Mutations in a minibinder against a universal stress protein

The binder covers a largely hydrophobic strand of its target, along with parts of the neighboring helices and loops and both ends of the chain. The target is a UspA-domain universal stress protein from Alteromonadales.

Target sequence: MSLKHILMPVDLAFNELVEREVSMALKLLDDDGVIDILFVDDTASHRRMAITAVSDRLTEKHSATELAVQAMFDAIIPKWNRGRCIIRHGAVSDEVVAQAKKSNADAIVMASAKPKFRSYLLGSNAAKIVRHAHCSVFVVR

Starting binder, 66 residues: PPKEFTAEEILEILKDTKWVFLKIPGSDEYVKELVVQLEDYGVRVEVFKDDNGAFILFLELEEKSN

Structure prediction before any mutation:
Amino acid sequence: MSLKHILMPVDLAFNELVEREVSMALKLLDDDGVIDILFVDDTASHRRMAITAVSDRLTEKHSATELAVQAMFDAIIPKWNRGRCIIRHGAVSDEVVAQAKKSNADAIVMASAKPKFRSYLLGSNAAKIVRHAHCSVFVVR
Amino acid sequence: PPKEFTAEEILEILKDTKWVFLKIPGSDEYVKELVVQLEDYGVRVEVFKDDNGAFILFLELEEKSN
């Protein structure tokens, strides 16, 4: 279609719908449009008390997460449509809305794993993103 | 300005996905006309408004008998 910039929030733990998200994003894009992927790590960091041992484990986990997100980006987004591979920390809905605004995204394309009928059944992150985003939001299932 | 999708563009998306939630920035007149056109294509439409007055659509492509 005609969009130039799509933000696609991704989930490393539940990624069965990622091919449907990419398929929709590519249909919405102009031929030279780009897709940014965004992973939000919502692990709370203010409660780290065992600094040495916990810090080492979080550092290893963080590095593994960065590699996994980059590998997903490279595997699912065609090279000529690749924008940025972005990692943020915080509440998922807040970080997605903020990143879409910061990047001036034309749309957000995301999945909802909730199988319920009648809208009231979007997952809580999807519902908050739909409500607060300044751009179009496409939620696939 | 935000893209105003045509009914045909939305129908094309729905061919691969039976339903979608779509937040639309747009005027009341645009949304009303879009809903009429989508219903003419056999799309089931439910319309909601958010706290800022933006429209949120639930869209589902229904099979019709006949």

All structures and binding effects here are inferred by computation, not observed. Each candidate mutates the working design, meaning the best binder so far, and is compared with it.

1. Ile13, in the binder's first helix, rests against target Met1, Met24, Leu28 and Phe138. Does Ile13Gln retain, exceed or fall short of the starting design's binding? Prediction: It falls short. No reliable bound arrangement emerges, but a polar amide probably suits this hydrophobic patch poorly.

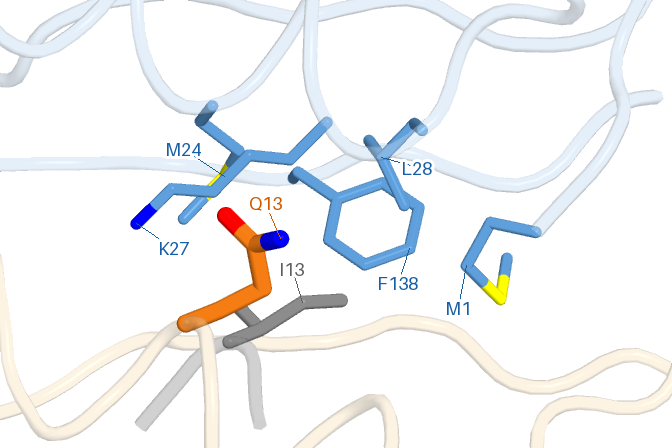
Ile13Gln, with the old side chain gray, the new one orange, and target Met1, Met24, Lys27, Leu28 and Phe138 blue. In every panel, a dashed line is a polar contact in that particular model; the text goes by what most predictions agree on, which may be fewer bonds.

2. Trp19, on the binder's first strand, lies against target Arg141. Does Trp19Asp lose or gain affinity? Prediction: It gains affinity. Asp19 only grazes that arginine, but binder Phe21 now reaches it, and binder Arg44 hydrogen-bonds to target Tyr120. A negative charge may suit the arginine's surroundings. The mutation is carried forward.

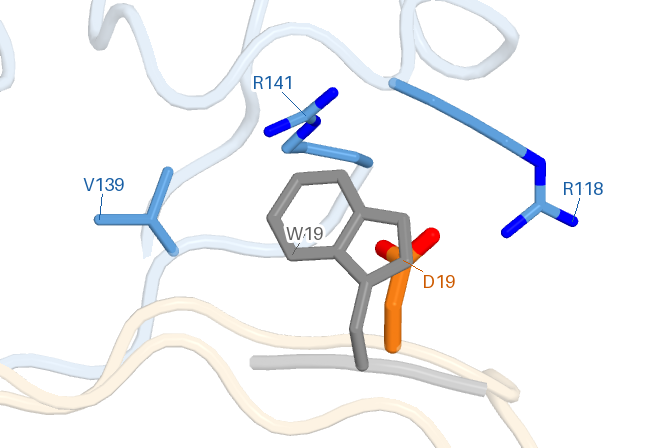
Trp19Asp beside target Arg118, Val139 and Arg141.

3. Glu9, in the binder's first helix, touches target Met1. Is Glu9Lys a stronger binder? Prediction: No, it is weaker. Lys9 hydrogen-bonds to the backbone of target Lys27, while other binder residues lose contacts with target Met1, Met24 and Phe138. The lost packing may outweigh the new bond.

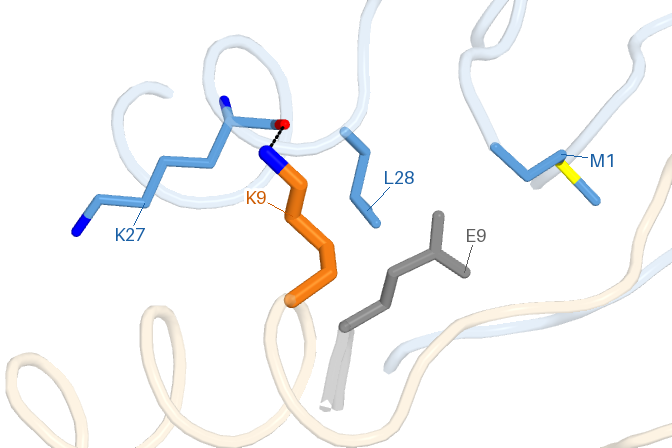
Glu9Lys with target Met1, Lys27 and Leu28.

4. Binder Lys32, in the second helix, has no lasting target contact, and Ile56, on the third strand, touches target Val130. Is Lys32Glu + Ile56Val going to bind worse? Prediction: No, about equally. Glu32 also makes no stable contact, and Val56 still reaches target Val130, which may explain the tolerance. Neither mutation is kept.

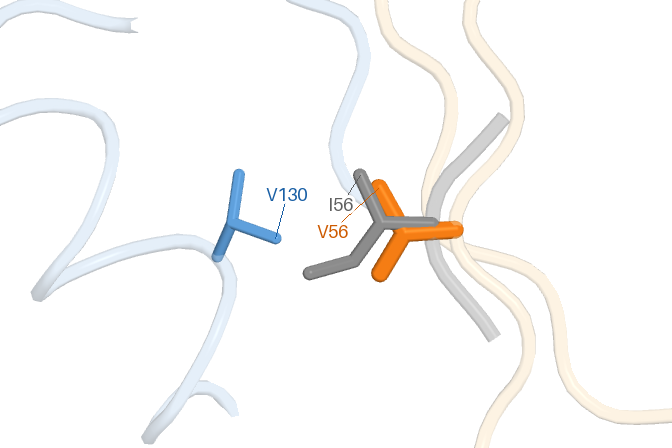
Ile56Val next to target Val130.

5. On the binder's first strand, Lys23 hydrogen-bonds to the backbone of target Val130 and Ala133, touches Val130 and Val137, and pairs backbones with Val137. Binder Phe58, on the third strand, meets target Tyr120. Does Lys23Leu + Phe58Leu match the working design's binding? Prediction: It falls far short. The leucines still touch target Val130 and Tyr120, but position 23 loses its hydrogen bonds. That is a plausible cost, though either mutation could contribute.

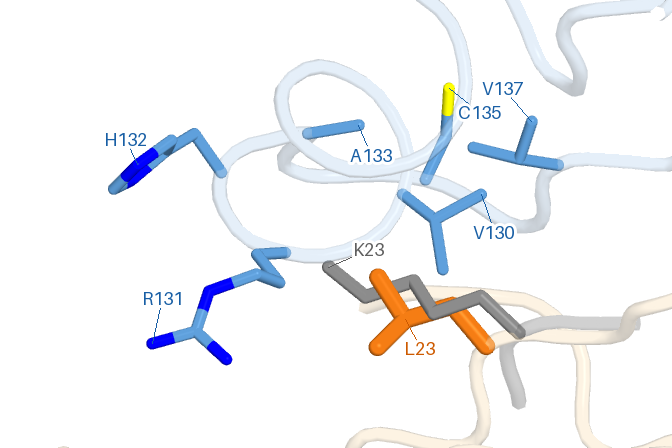
Lys23Leu near target Val130, Ala133 and Val137.

6. Binder Lys23 still bonds to the backbone of target Val130, Ala133 and Val137 in the working design. Does Lys23Val alone lose or gain affinity? Prediction: It loses affinity. Val23 touches target Val130 and keeps the backbone pairing with Val137, but its side chain cannot donate hydrogen bonds, which probably leaves target carbonyls without a partner.

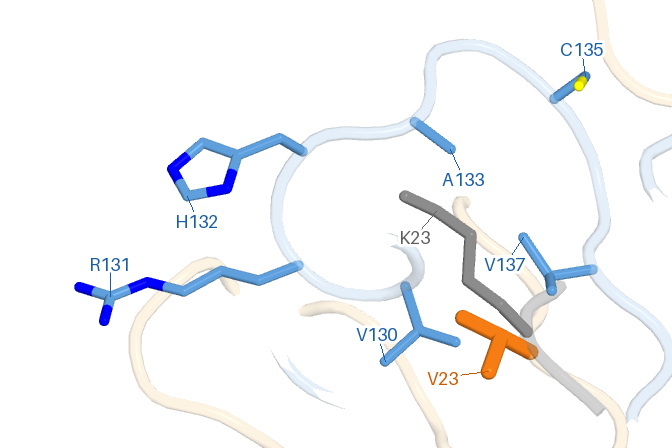
Lys23Val near target Val130, Ala133 and Val137.

7. Asp50, on the binder's second strand, only brushes target Arg131, beside the backbone that binder Lys23 holds. Is Lys23Val + Asp50Asn a stronger binder? Prediction: Yes, stronger. Asn50 takes over the bonds to target Val130 and Ala133, Val23 nestles against target Val130 and Val137, and binder Asp51 gains bonds to target Arg131 and His132. Since Lys23Val alone fares worse, Asp50Asn makes the difference, probably because its amide replaces the missing donor. Both mutations join the working design.

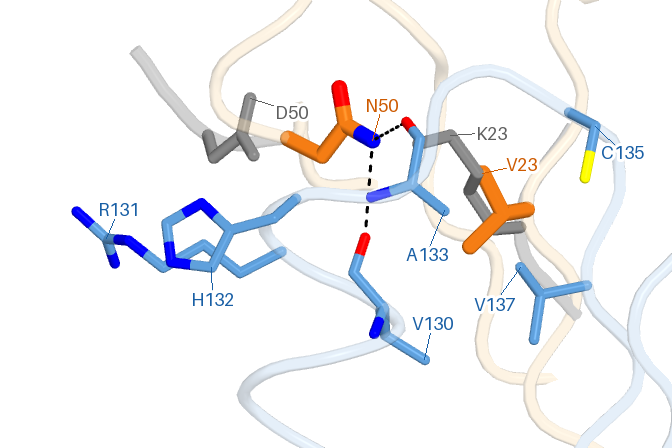
Lys23Val + Asp50Asn with target Val130, Arg131, His132, Ala133 and Val137.

8. Asp51, in a binder loop, forms a salt bridge and a backbone bond with target Arg131 and a hydrogen bond with His132. Binder Ile56 touches target Val130. Will Asp51Lys + Ile56Val bind worse? Prediction: Yes, worse. Val56 keeps its contact, but Lys51 loses those bonds and brings a positive charge close to the arginine. The charge reversal is the likelier cause, as candidate 4 tolerates Ile56Val.

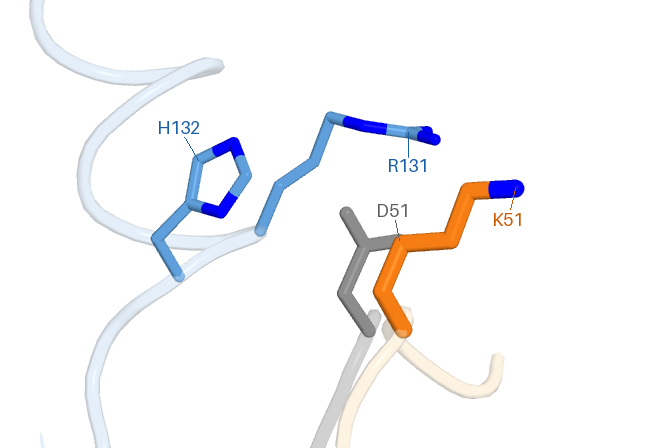
Asp51Lys beside target Arg131 and His132.

9. Binder Val23 sits against target Val130 and Val137, and binder Ile56 against Val130. Does Val23Phe + Ile56Val retain, exceed or fall short of the working design's binding? Prediction: It falls far short. Both positions keep their partners, but binder Asn50 loses its bond to target Val130. The bulky ring may crowd this corner, though its effect is not isolated.

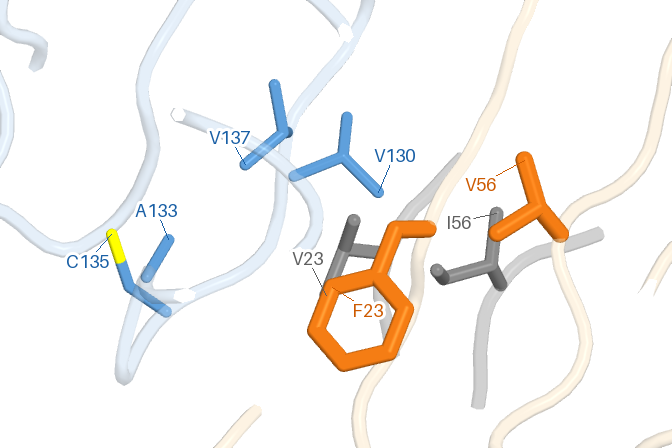
Val23Phe + Ile56Val with target Val130, Ala133, Cys135 and Val137.

10. On the binder's first strand, Val20 skims target Val139 and Val140, and Leu22 leans on target Phe138. Does Val20Lys + Leu22Ile gain or lose affinity? Prediction: It loses affinity. Lys20 reaches target Met24 and Ile22 keeps its contact, but binder Asp19 loses a salt bridge to target Lys114. A charge may be unwelcome among these hydrophobic residues, although either mutation could be responsible.

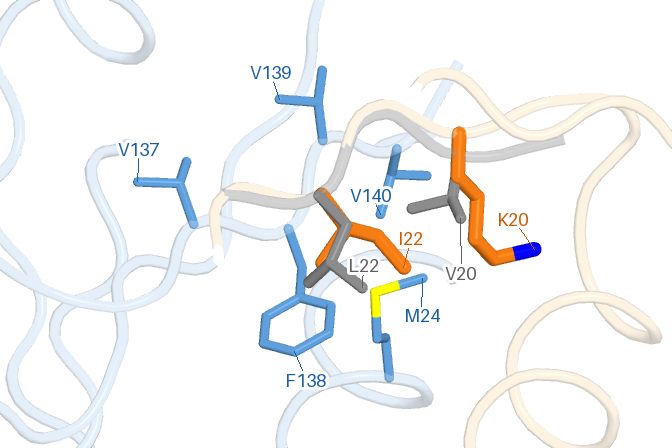
Val20Lys + Leu22Ile with target Met24, Phe138, Val139 and Val140.

11. Binder Val23 contacts target Val130 and Val137, while binder Asn50 bonds to the backbone of target Val130 and Ala133. Does Val23Met + Asn50Gly bind more strongly? Prediction: No, more weakly. Met23 adds contact with target Ala133, but Gly50 has no lasting contact, and binder Asp51 loses its backbone bond to target Arg131. Extra packing apparently cannot replace the hydrogen bonds.

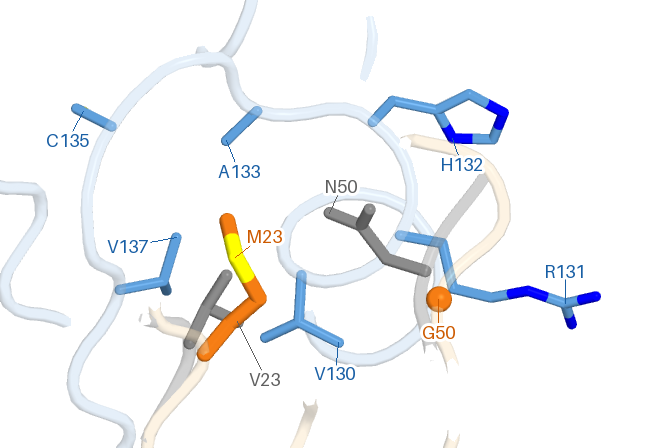
Val23Met + Asn50Gly with target Val130, Arg131, Ala133 and Val137.

12. Binder Glu9 touches target Met1, and binder Phe58 lies against target Ser119 and Tyr120. Is Glu9Ser + Phe58Leu going to bind worse? Prediction: Yes, far worse. Ser9 keeps its contact, but Leu58 leaves its partners and only grazes target Arg141. Both candidates carrying Phe58Leu fare very poorly, suggesting that the ring matters, though neither tests it alone.

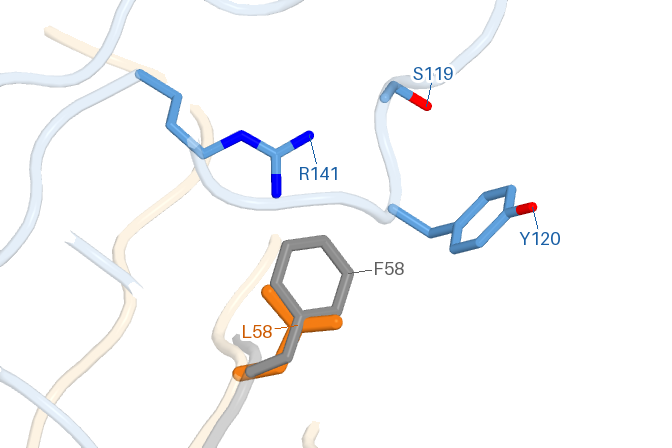
Phe58Leu near target Ser119, Tyr120 and Arg141.

13. Binder Ile56 rests on target Val130. Does Ile56Trp keep, surpass or fall below the working design's binding? Prediction: It falls far below. Trp56 touches target Val130 and Arg131 and bonds to the Val130 backbone, while binder Asn50 loses its bonds to target Val130 and Ala133. The large indole seems to displace a more useful donor.

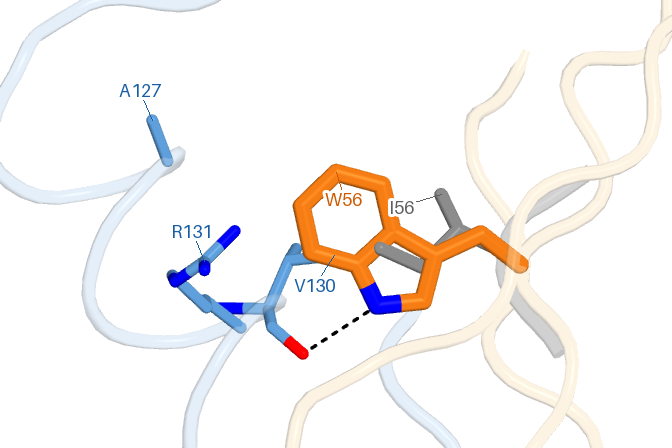
Ile56Trp beside target Ala127, Val130 and Arg131.

14. Binder Val20 makes only glancing contact with target Val139 and Val140. Binder Phe21 touches target Tyr120, Leu122, Val139 and Arg141 and pairs backbones with Val139. Does Val20Leu + Phe21Pro lose or gain affinity? Prediction: It gains a great deal. Leu20 settles against target Met24 and Phe138. Pro21 keeps all its partners except Tyr120, along with the backbone bond, which proline can accept through its carbonyl. Fuller packing and a stiffer backbone may both help. The pair is carried forward.

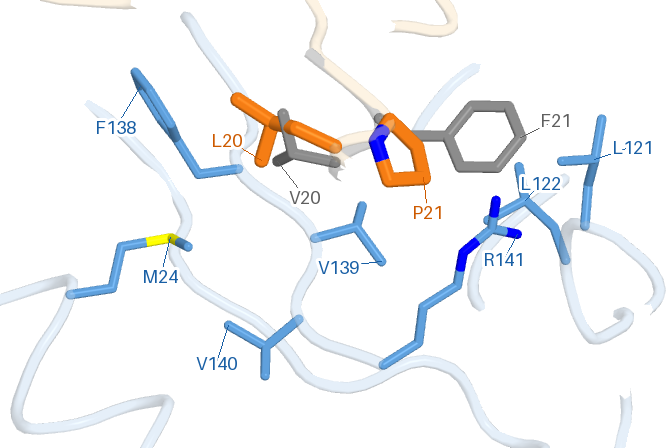
Val20Leu + Phe21Pro with target Met24, Leu122, Phe138, Val139 and Arg141.

15. Glu12, in the binder's first helix, brushes target Met1 and Lys27, and binder Asn50 now bonds to the backbone of target Val130, Arg131 and Ala133. Is Glu12Trp + Asn50Trp a stronger binder? Prediction: No, it is far weaker. The complex cannot be placed reliably, so the new contacts are unknown. Replacing the small amide with a bulky ring is a likely cause.

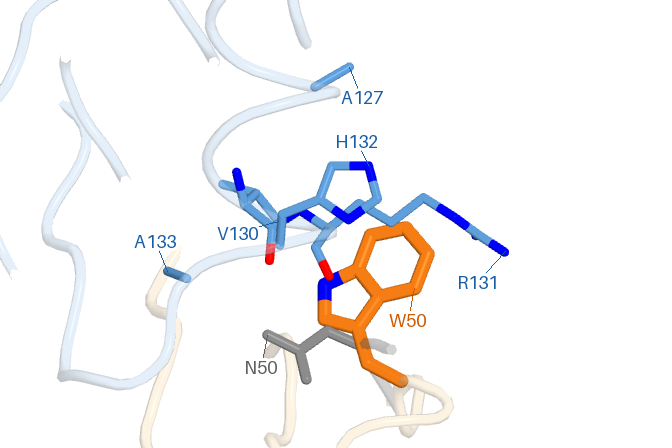
Asn50Trp, overlaid on the working design's pose, with target Val130, Arg131 and Ala133.

16. Lys3, in a binder loop, hydrogen-bonds to target Ser2 and touches Leu3. Asp16, in the binder's first helix, forms a salt bridge with target Lys27. Will Lys3Tyr + Asp16Gln bind worse? Prediction: No, about equally. Tyr3 lies against target Ser2 and Leu3, and Gln16 hardly reaches target Lys27. The lost polar bonds may matter little, or the tyrosine may compensate. The working design is unchanged.

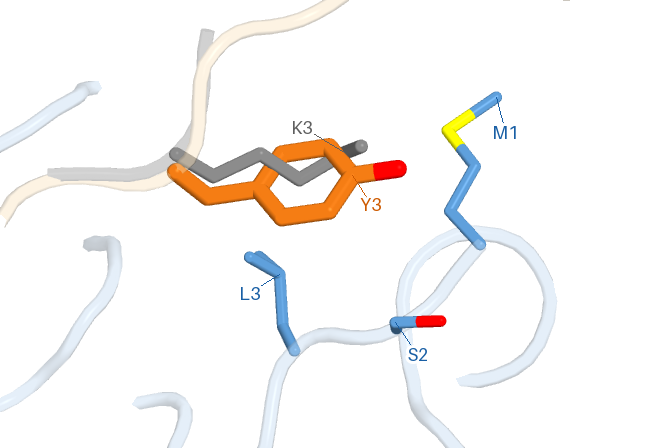
Lys3Tyr next to target Met1, Ser2 and Leu3.

The best design overall is candidate 14, which carries Trp19Asp + Val20Leu + Phe21Pro + Lys23Val + Asp50Asn. Its interface is modelled with confidence, and it is predicted to bind far better than the start.

Final sequence: PPKEFTAEEILEILKDTKDLPLVIPGSDEYVKELVVQLEDYGVRVEVFKNDNGAFILFLELEEKSN

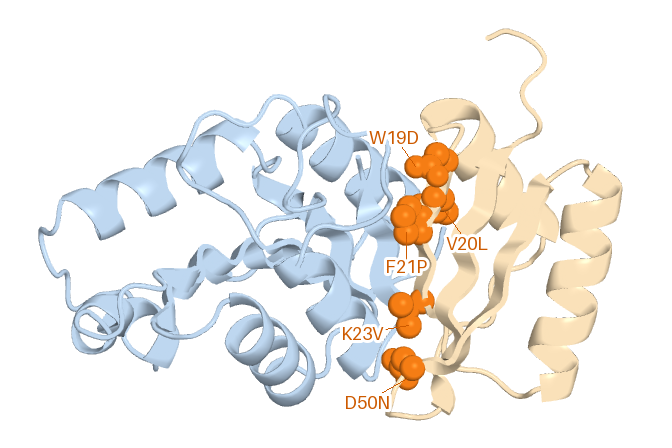
The final complex, with the target pale blue, the binder pale orange and side chains that differ from the start as orange spheres.

What does this target want from a binder? The predictions favor a strand whose positions 21 and 23 pair backbones with target Val139 and Val137. Around it, hydrophobic binder residues Phe5, Ile13, Leu20 and Leu22 cover target Phe138 and its neighbors, Pro21 and Phe58 meet target Leu122, and Asp19 offers a negative charge to target Arg141.

They also favor a hydrogen-bond donor for the backbone of target Val130 and Ala133, best supplied here by binder Asn50 with a compact valine at 23. Nearby, binder Asp51 complements target Arg131, and isoleucine or valine at 56 covers target Val130.

The predictions argue against a polar residue at binder position 13, lysine at 9, tryptophan at 56 and removing the donor without a replacement. Less certainly, because these come with other mutations, they disfavor lysine at 20 or 51, large rings at 23 or 50, and losing the ring at 58.